# Mutational analysis of a nanobody designed against a DUF1870 family protein

The nanobody covered a surface of a *Mobiluncus mulieris* DUF1870 family protein where a helix lies beside an exposed β-strand. In the starting model, its CDR2 paired with that strand backbone to backbone and laid side chains against the helix.

Target sequence: MTGAEFRLKRRTLGLSIEEFAERLKVNLRTVRRWENGEWEIPPNAIAFLDNLWQKNIEKANIVLDRLDSIATEQGKDPETVVLHTYRTRKGHYEADPGQTWSEHTSAIGIIAIALELYGYPFTVEYVENPELTREDEGEHPCGN

Starting nanobody: EVQLVESGGGLVQAGGSLRLSCVASGITDPLELMAWYRQPPGNERDWVATIYGGVTIYADSVKGRFTVSRDNAKNTLYLQMNSLEPEDTATYYCWDYNRKIWGQGTLVTVSS

Co-folded model of the target and the binder:
Amino acid sequence: MTGAEFRLKRRTLGLSIEEFAERLKVNLRTVRRWENGEWEIPPNAIAFLDNLWQKNIEKANIVLDRLDSIATEQGKDPETVVLHTYRTRKGHYEADPGQTWSEHTSAIGIIAIALELYGYPFTVEYVENPELTREDEGEHPCGN
Amino acid sequence: EVQLVESGGGLVQAGGSLRLSCVASGITDPLELMAWYRQPPGNERDWVATIYGGVTIYADSVKGRFTVSRDNAKNTLYLQMNSLEPEDTATYYCWDYNRKIWGQGTLVTVSS
């Protein structure tokens, strides 16, 4: 795997260098050197990235497989597919602290492209929690 | 050991609302690919909605009236049912595609 390919996959998955380095437990400068081609990428770093990449492909395939199965059950393609994103970083973090906001948004984007390729119409909606997304009652809390 | 338990069913007048819950117990991994089904009296079990990874898919008959959500921290799947009609009368089941298990069902009766 080239440094260019490594960088492309990381960015497509919505992971910053900092977030990726933290999960792999290495310095962010180490990741920069891999991506710039200055250092050889170790096999464990390649395997970690490829695992995340394959999980996103699998998610898109599972959605498409379910739509195909539902179409068989209903005798027609489903017309009501809703993709959920979060309006704020705080809203996402409170719902799913194990994934970053950008990572979630990127995963939804990959699914959206797959739906478009297979001709499945969809809408995109924000996940709303009235207590967490009420912006008219005061200042929005910063951080966690 | 893994069990799904639905609750929140009951009698409601047409135009009313109910919120169903499906609580998973005995699991170590989060809920992933889940669905709601319903079985009207004397009929086959019909698909209502599927949820996976920030994607929801609805049957046309419930479009705009029903909303599925999930709380992974509580291992709970929800079905918010609004603008209920007598045709929505059924036993509602949750389904885990990965574990291939059904809940016990919760009865919803919508009176005219």

All structures and binding effects described here were computed and would need to be confirmed by experiment. Each candidate was built from, and compared with, the baseline, meaning the best design up to that point. Numbering is sequential along each chain and follows no antibody scheme.

## Tyr52 to Asp and Gly54 to Ser

Binder Tyr52 rested on target Lys59, Ile62 and Val63, while Gly54 paired its backbone with target His84. The candidate was predicted to be a far weaker binder than the baseline. It could not be placed reliably, possibly because a short, charged side chain suited the largely nonpolar helix patch poorly.

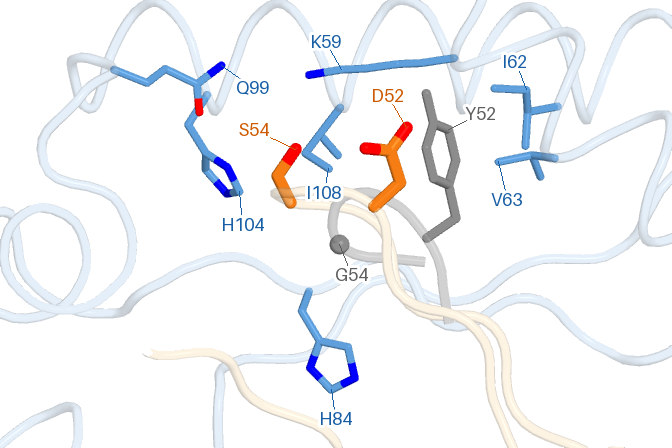
Tyr52 to Asp and Gly54 to Ser, with old side chains gray, new ones orange, and target residues, including Ile62, Val63 and His84, blue. The close-ups each come from a single predicted structure, whose polar contacts are dashed; the text follows the consensus of the predictions, so the two can differ.

## Val55 to Leu and Ile57 to Leu

Binder Val55 sat among target Val63, Leu83 and Ile111, and Ile57 against target Leu67, Ile70 and Val81. With both mutations, affinity was expected to fall steeply. No dependable binding orientation emerged. Since leucine preserves hydrophobicity, the loss of β-branched shape, which also favors strands, was a plausible cause.

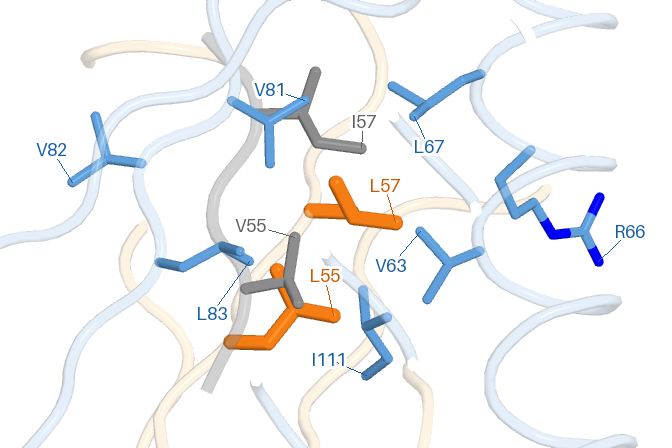
Val55 to Leu and Ile57 to Leu, with target Val63, Leu67, Val81 and Leu83.

## Val55 to Leu and Ile57 to Ser

Binder Val55 and Ile57 occupied the hydrophobic groove between the target's helix and strand. These mutations sent predicted binding far below the baseline, and the model was too uncertain to assign contacts. Serine presumably could not replace the nonpolar bulk of isoleucine, although Leu55 may also have contributed.

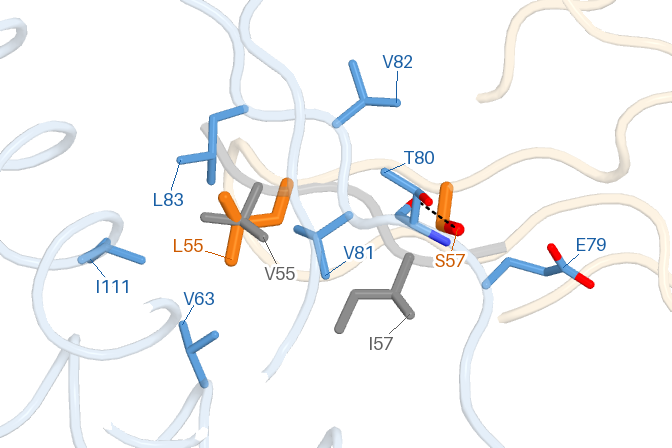
Val55 to Leu and Ile57 to Ser, with target Val63, Val81, Leu83 and Ile111.

## Gly54 to Asn and Asn98 to Asp

Binder Gly54 offered only its backbone to target His84, and Asn98 in CDR3 had no persistent contact. The candidate was modelled as a stronger binder and became the baseline. Asn54 kept the backbone hydrogen bond and added packing against target His84 and His104, which may explain the gain. Asp98 made no lasting contact, but an indirect contribution could not be excluded.

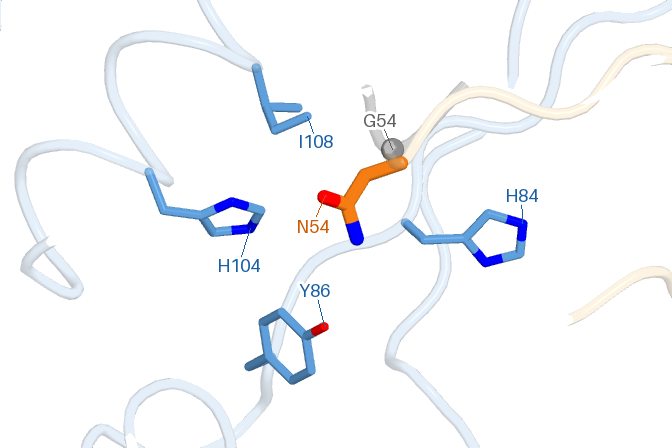
Gly54 to Asn, with target His84, Tyr86, His104 and Ile108.

## Ile57 to Phe and Tyr58 to Phe

Binder Ile57 touched target Leu67, Ile70 and Val81, and Tyr58 lay on target Val82. With the phenylalanines in place, affinity was predicted to fall. The binder shifted: Phe57 gained target Val63 and Arg66 but left Ile70, while Phe58 stayed on target Val82. The ring at position 57 probably fitted only by displacing the nanobody.

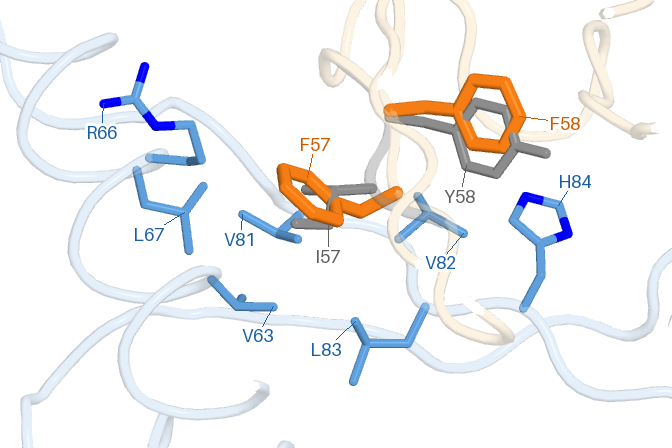
Ile57 to Phe and Tyr58 to Phe, with target Val63, Leu67, Val81 and Val82, the old binder superposed on the new pose.

## Leu33 to Asn and Tyr97 to Asn

Binder Leu33 in CDR1 and Tyr97 in CDR3 both leaned on target Arg66. Computed binding went up relative to the baseline, and both mutations were kept. Asn33 only grazed target Ile62 and Asn97 had no stable contact, but binder Tyr37 and Thr50 now hydrogen-bonded to target Arg66, with Thr50 also packing against it. Smaller neighbors may have freed the arginine to reach these polar partners.

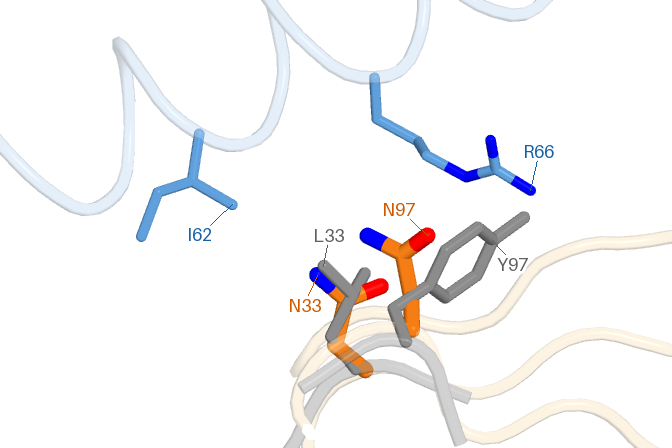
Leu33 to Asn and Tyr97 to Asn, with target Ile62 and Arg66.

## Asn54 to Ser and Ile57 to Gln

Binder Asn54 contacted target His84 and His104, while Ile57 lay among target Leu67, Ile70, Pro78 and Val81. The candidate was a much weaker binder by prediction, and no trustworthy complex was obtained. Burying glutamine's polar amide in the groove was the likelier problem.

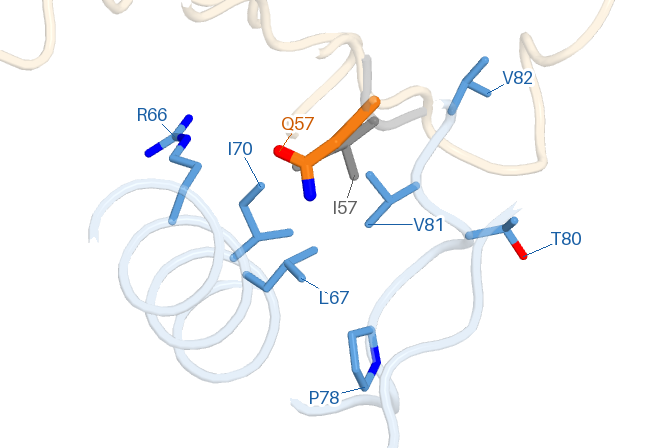
Ile57 to Gln, with target Leu67, Ile70, Pro78 and Val81.

## Tyr52 to Glu and Val55 to Trp

Binder Tyr52 covered target Lys59, Ile62 and Val63, and Val55 met target Val63, Leu83 and Ile111. For a binder carrying both mutations, affinity was expected to drop sharply. Glu52 formed a salt bridge with target Arg66, but the nanobody moved and its Tyr37 and Thr50 lost that arginine. Trp55 left target Ile111 and spread toward Leu67, Ile70 and Val81, suggesting that it was too large for the valine's pocket.

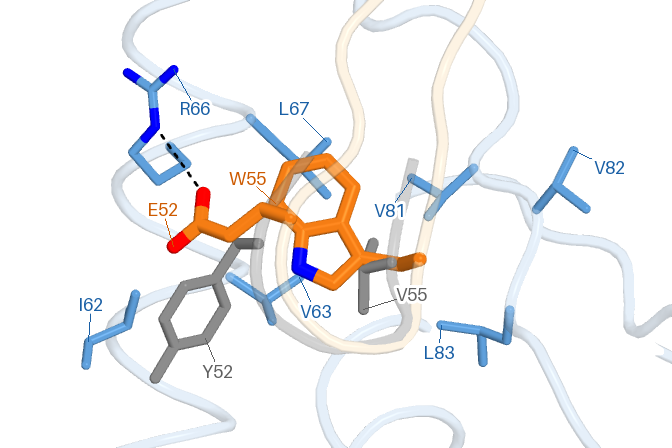
Tyr52 to Glu and Val55 to Trp, with target Val63, Arg66, Leu67 and Leu83.

## Tyr52 to Leu and Asn54 to Ser

Binder Tyr52 lay along the target helix, and Asn54 against target His84 and His104. Predicted binding was about level with the baseline, which was retained. Leu52 contacted target Ile62, Val63 and Arg66, Ser54 kept only the backbone bond, and binder Tyr37 lost its bond to the arginine. An aromatic ring thus appeared dispensable at position 52, though the mutations may have offset each other.

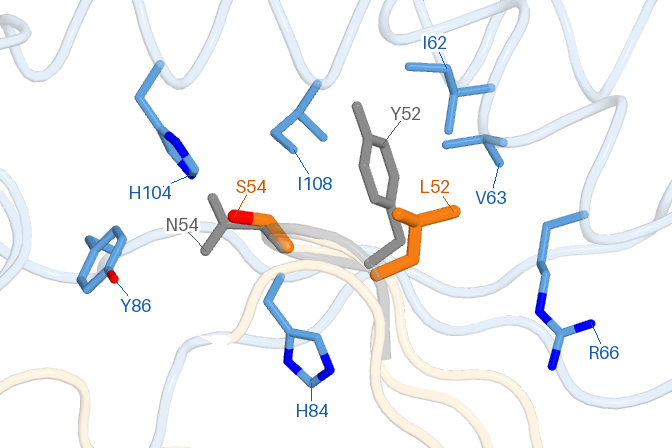
Tyr52 to Leu and Asn54 to Ser, with target Ile62, Val63, Arg66 and His84.

## Tyr58 to Leu and Asn97 to Trp

Binder Tyr58 held target Thr80 through backbone pairing and packing, whereas Asn97 had no regular partner. The candidate was computed to be a far weaker binder. Leu58 merely brushed target Thr80 and Val82. Trp97 settled on target Arg66, which lost its hydrogen bonds to binder Tyr37 and Thr50. Frayed strand pairing, renewed crowding of the arginine, or both could have been responsible.

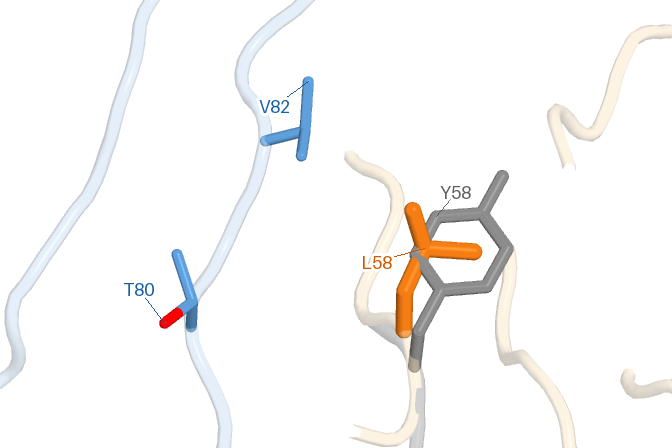
Tyr58 to Leu, with target Thr80 and Val82.

## Tyr52 to Arg and Ile57 to Met

Binder Tyr52 touched target Lys59, Ile62 and Val63, and Ile57 filled the groove near target Leu67 and Val81. With these mutations, affinity was predicted to fall greatly, and the binder's placement was uncertain. Arginine may have been repelled by target Lys59 and Arg66, while flexible methionine lacked the branched shape of isoleucine.

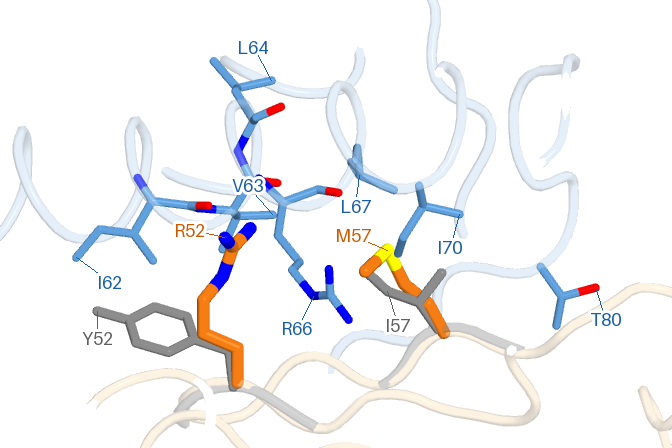
Tyr52 to Arg and Ile57 to Met, superposed on the earlier pose, with target Ile62, Arg66, Leu67 and Ile70.

## Thr56 to Ser and Ile57 to Leu

Binder Thr56 paired with the backbone of target Val82 and hydrogen-bonded to target His84; Ile57 touched target Leu67, Ile70, Pro78 and Val81. Modelled binding was far down against the baseline. In a shifted complex, Ser56 retained only packing on the histidine, Leu57 traded target Ile70 and Pro78 for Arg66, and binder Tyr58 lost its backbone bond. New contacts with target Glu79 and His104 apparently could not compensate for the disrupted strand pairing.

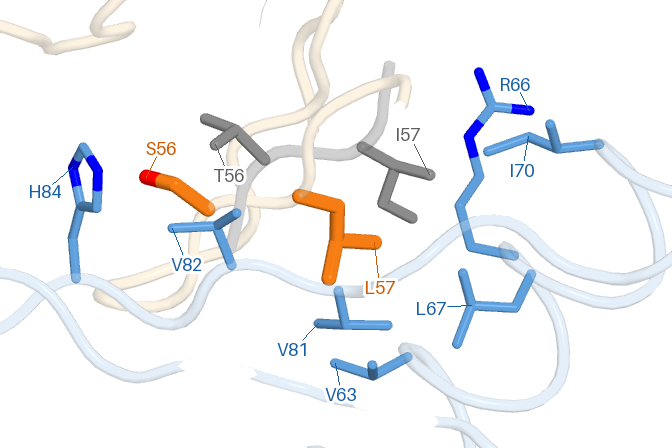
Thr56 to Ser and Ile57 to Leu, with target Leu67, Ile70, Val82 and His84.

## Ala35 to Ile and Tyr52 to Ile

Binder Ala35 scarcely reached target Arg66, and Tyr52 rested on target Lys59, Ile62 and Val63. The candidate was predicted to be a stronger binder and replaced the baseline. Ile35 packed against target Arg66, and Ile52 against target Ile62, Val63 and Arg66. Binder Glu32 gained a salt bridge to target Lys59 and binder Asp60 bonded to the backbone of target Glu79, although binder Tyr37 released the arginine. Closer aliphatic packing and better access to the lysine may both have helped.

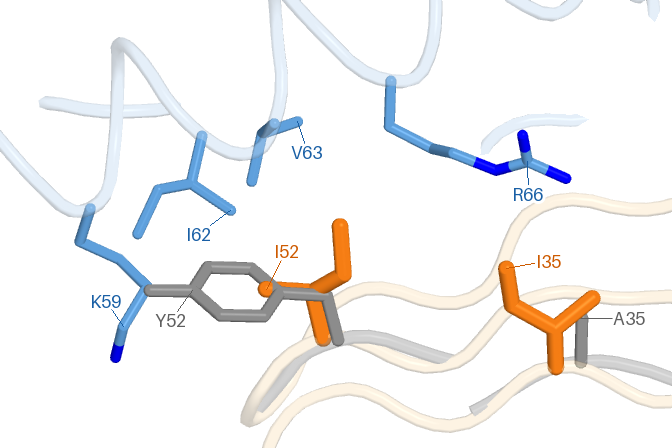
Ala35 to Ile and Tyr52 to Ile, with target Lys59, Ile62, Val63 and Arg66.

## Asn54 to Thr and Val55 to Ile

Binder Asn54 engaged target His84 and His104, and Val55 sat among target Val63, Leu83 and Ile111. With both replaced, affinity was expected to decline steeply. Yet Thr54 added hydrogen bonding to target His84 and packing on target Tyr86, and Ile55 kept the valine's partners. Binder Tyr58 lost packing on target Thr80, and binder Asp60 its hydrogen bond, but the contacts did not readily explain so large a decline.

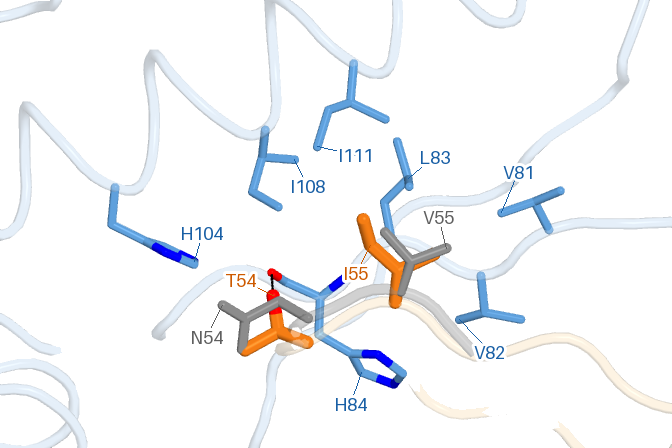
Asn54 to Thr and Val55 to Ile, with target Leu83, His84, His104 and Ile111.

## Val55 to Ser and Thr56 to Asn

Binder Val55 filled its nonpolar pocket, and Thr56 bonded to target Val82 and His84. The mutations put computed binding far below the baseline. Asn56 preserved the threonine's contacts, whereas Ser55 lost target Leu83 and Ile111. Other contacts also rearranged, but an underfilled pocket seemed the simplest explanation.

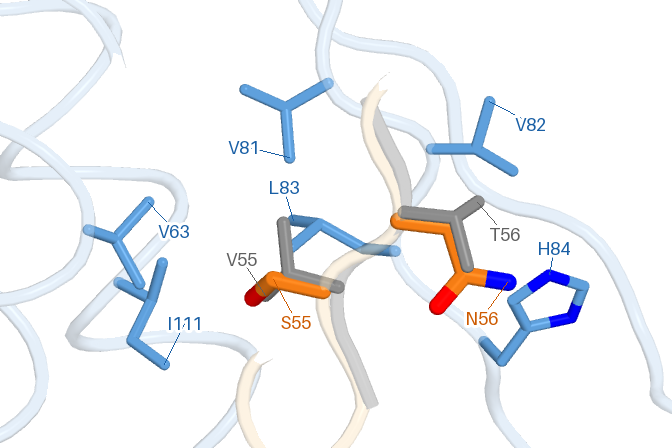
Val55 to Ser and Thr56 to Asn, with target Val63, Leu83, His84 and Ile111.

## Val55 to Trp and Thr56 to Phe

Binder Val55 reached target Val63, Leu83 and Ile111, while Thr56 held target Val82 and His84. The candidate was modelled as a much weaker binder. The nanobody shifted, Trp55 missed target Ile111, Phe56 lacked the hydrogen bond to target His84, and binder Tyr58 unpaired from target Thr80. The added bulk probably pried the strands partly apart.

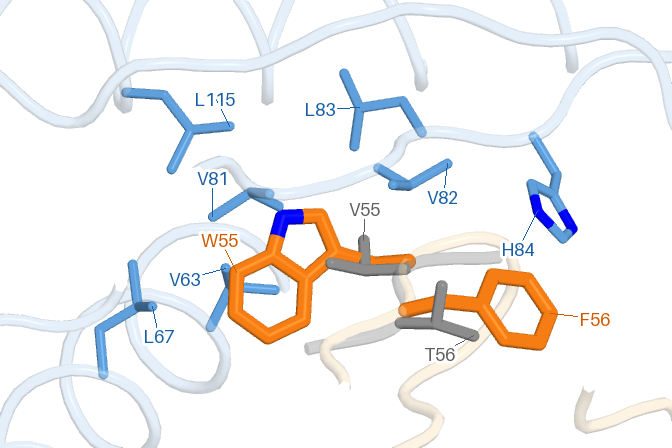
Val55 to Trp and Thr56 to Phe, with target Val63, Leu67, Leu83 and His84.

## The resulting design and the target's preferences

The best design carried Leu33 to Asn, Ala35 to Ile, Tyr52 to Ile, Gly54 to Asn, Tyr97 to Asn and Asn98 to Asp. It was predicted to bind far better than the starting nanobody, with a confidently modelled interface.

Final nanobody: EVQLVESGGGLVQAGGSLRLSCVASGITDPLENMIWYRQPPGNERDWVATIIGNVTIYADSVKGRFTVSRDNAKNTLYLQMNSLEPEDTATYYCWDNDRKIWGQGTLVTVSS

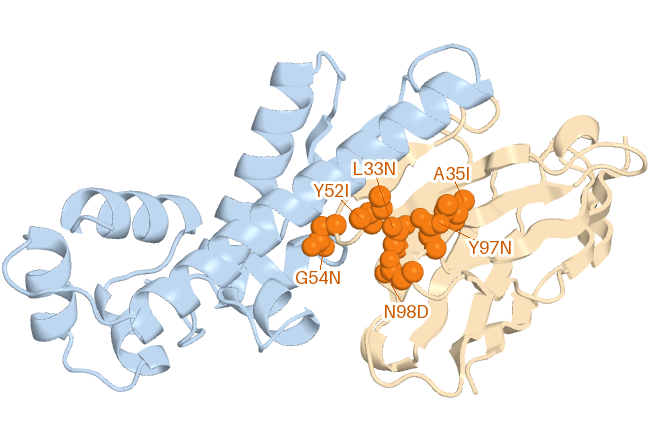
The final complex, with the target pale blue, the binder pale orange and side chains that differ from the start as orange spheres.

The predictions favored a CDR2 strand pairing through positions 54, 56 and 58 with target His84, Val82 and Thr80. Asparagine, threonine and tyrosine served there, while binder Val55 and Ile57 supplied compact, β-branched hydrophobic side chains to the groove. Every candidate altering either groove residue fared worse, even with conservative replacements, although none was a single mutation.

Along the helix, the predictions favored isoleucine at binder positions 35 and 52 and small polar residues at 33 and 97, leaving binder Thr50 to bond with target Arg66 and binder Glu32 with target Lys59. Framework Trp47, Asp60 and Lys63 extended the interface over target Ile70, Gln74, Lys76 and Glu79. The models argued against charge at position 52, bulk at 97, and any change that loosened the strand pairing, even when it added contacts elsewhere.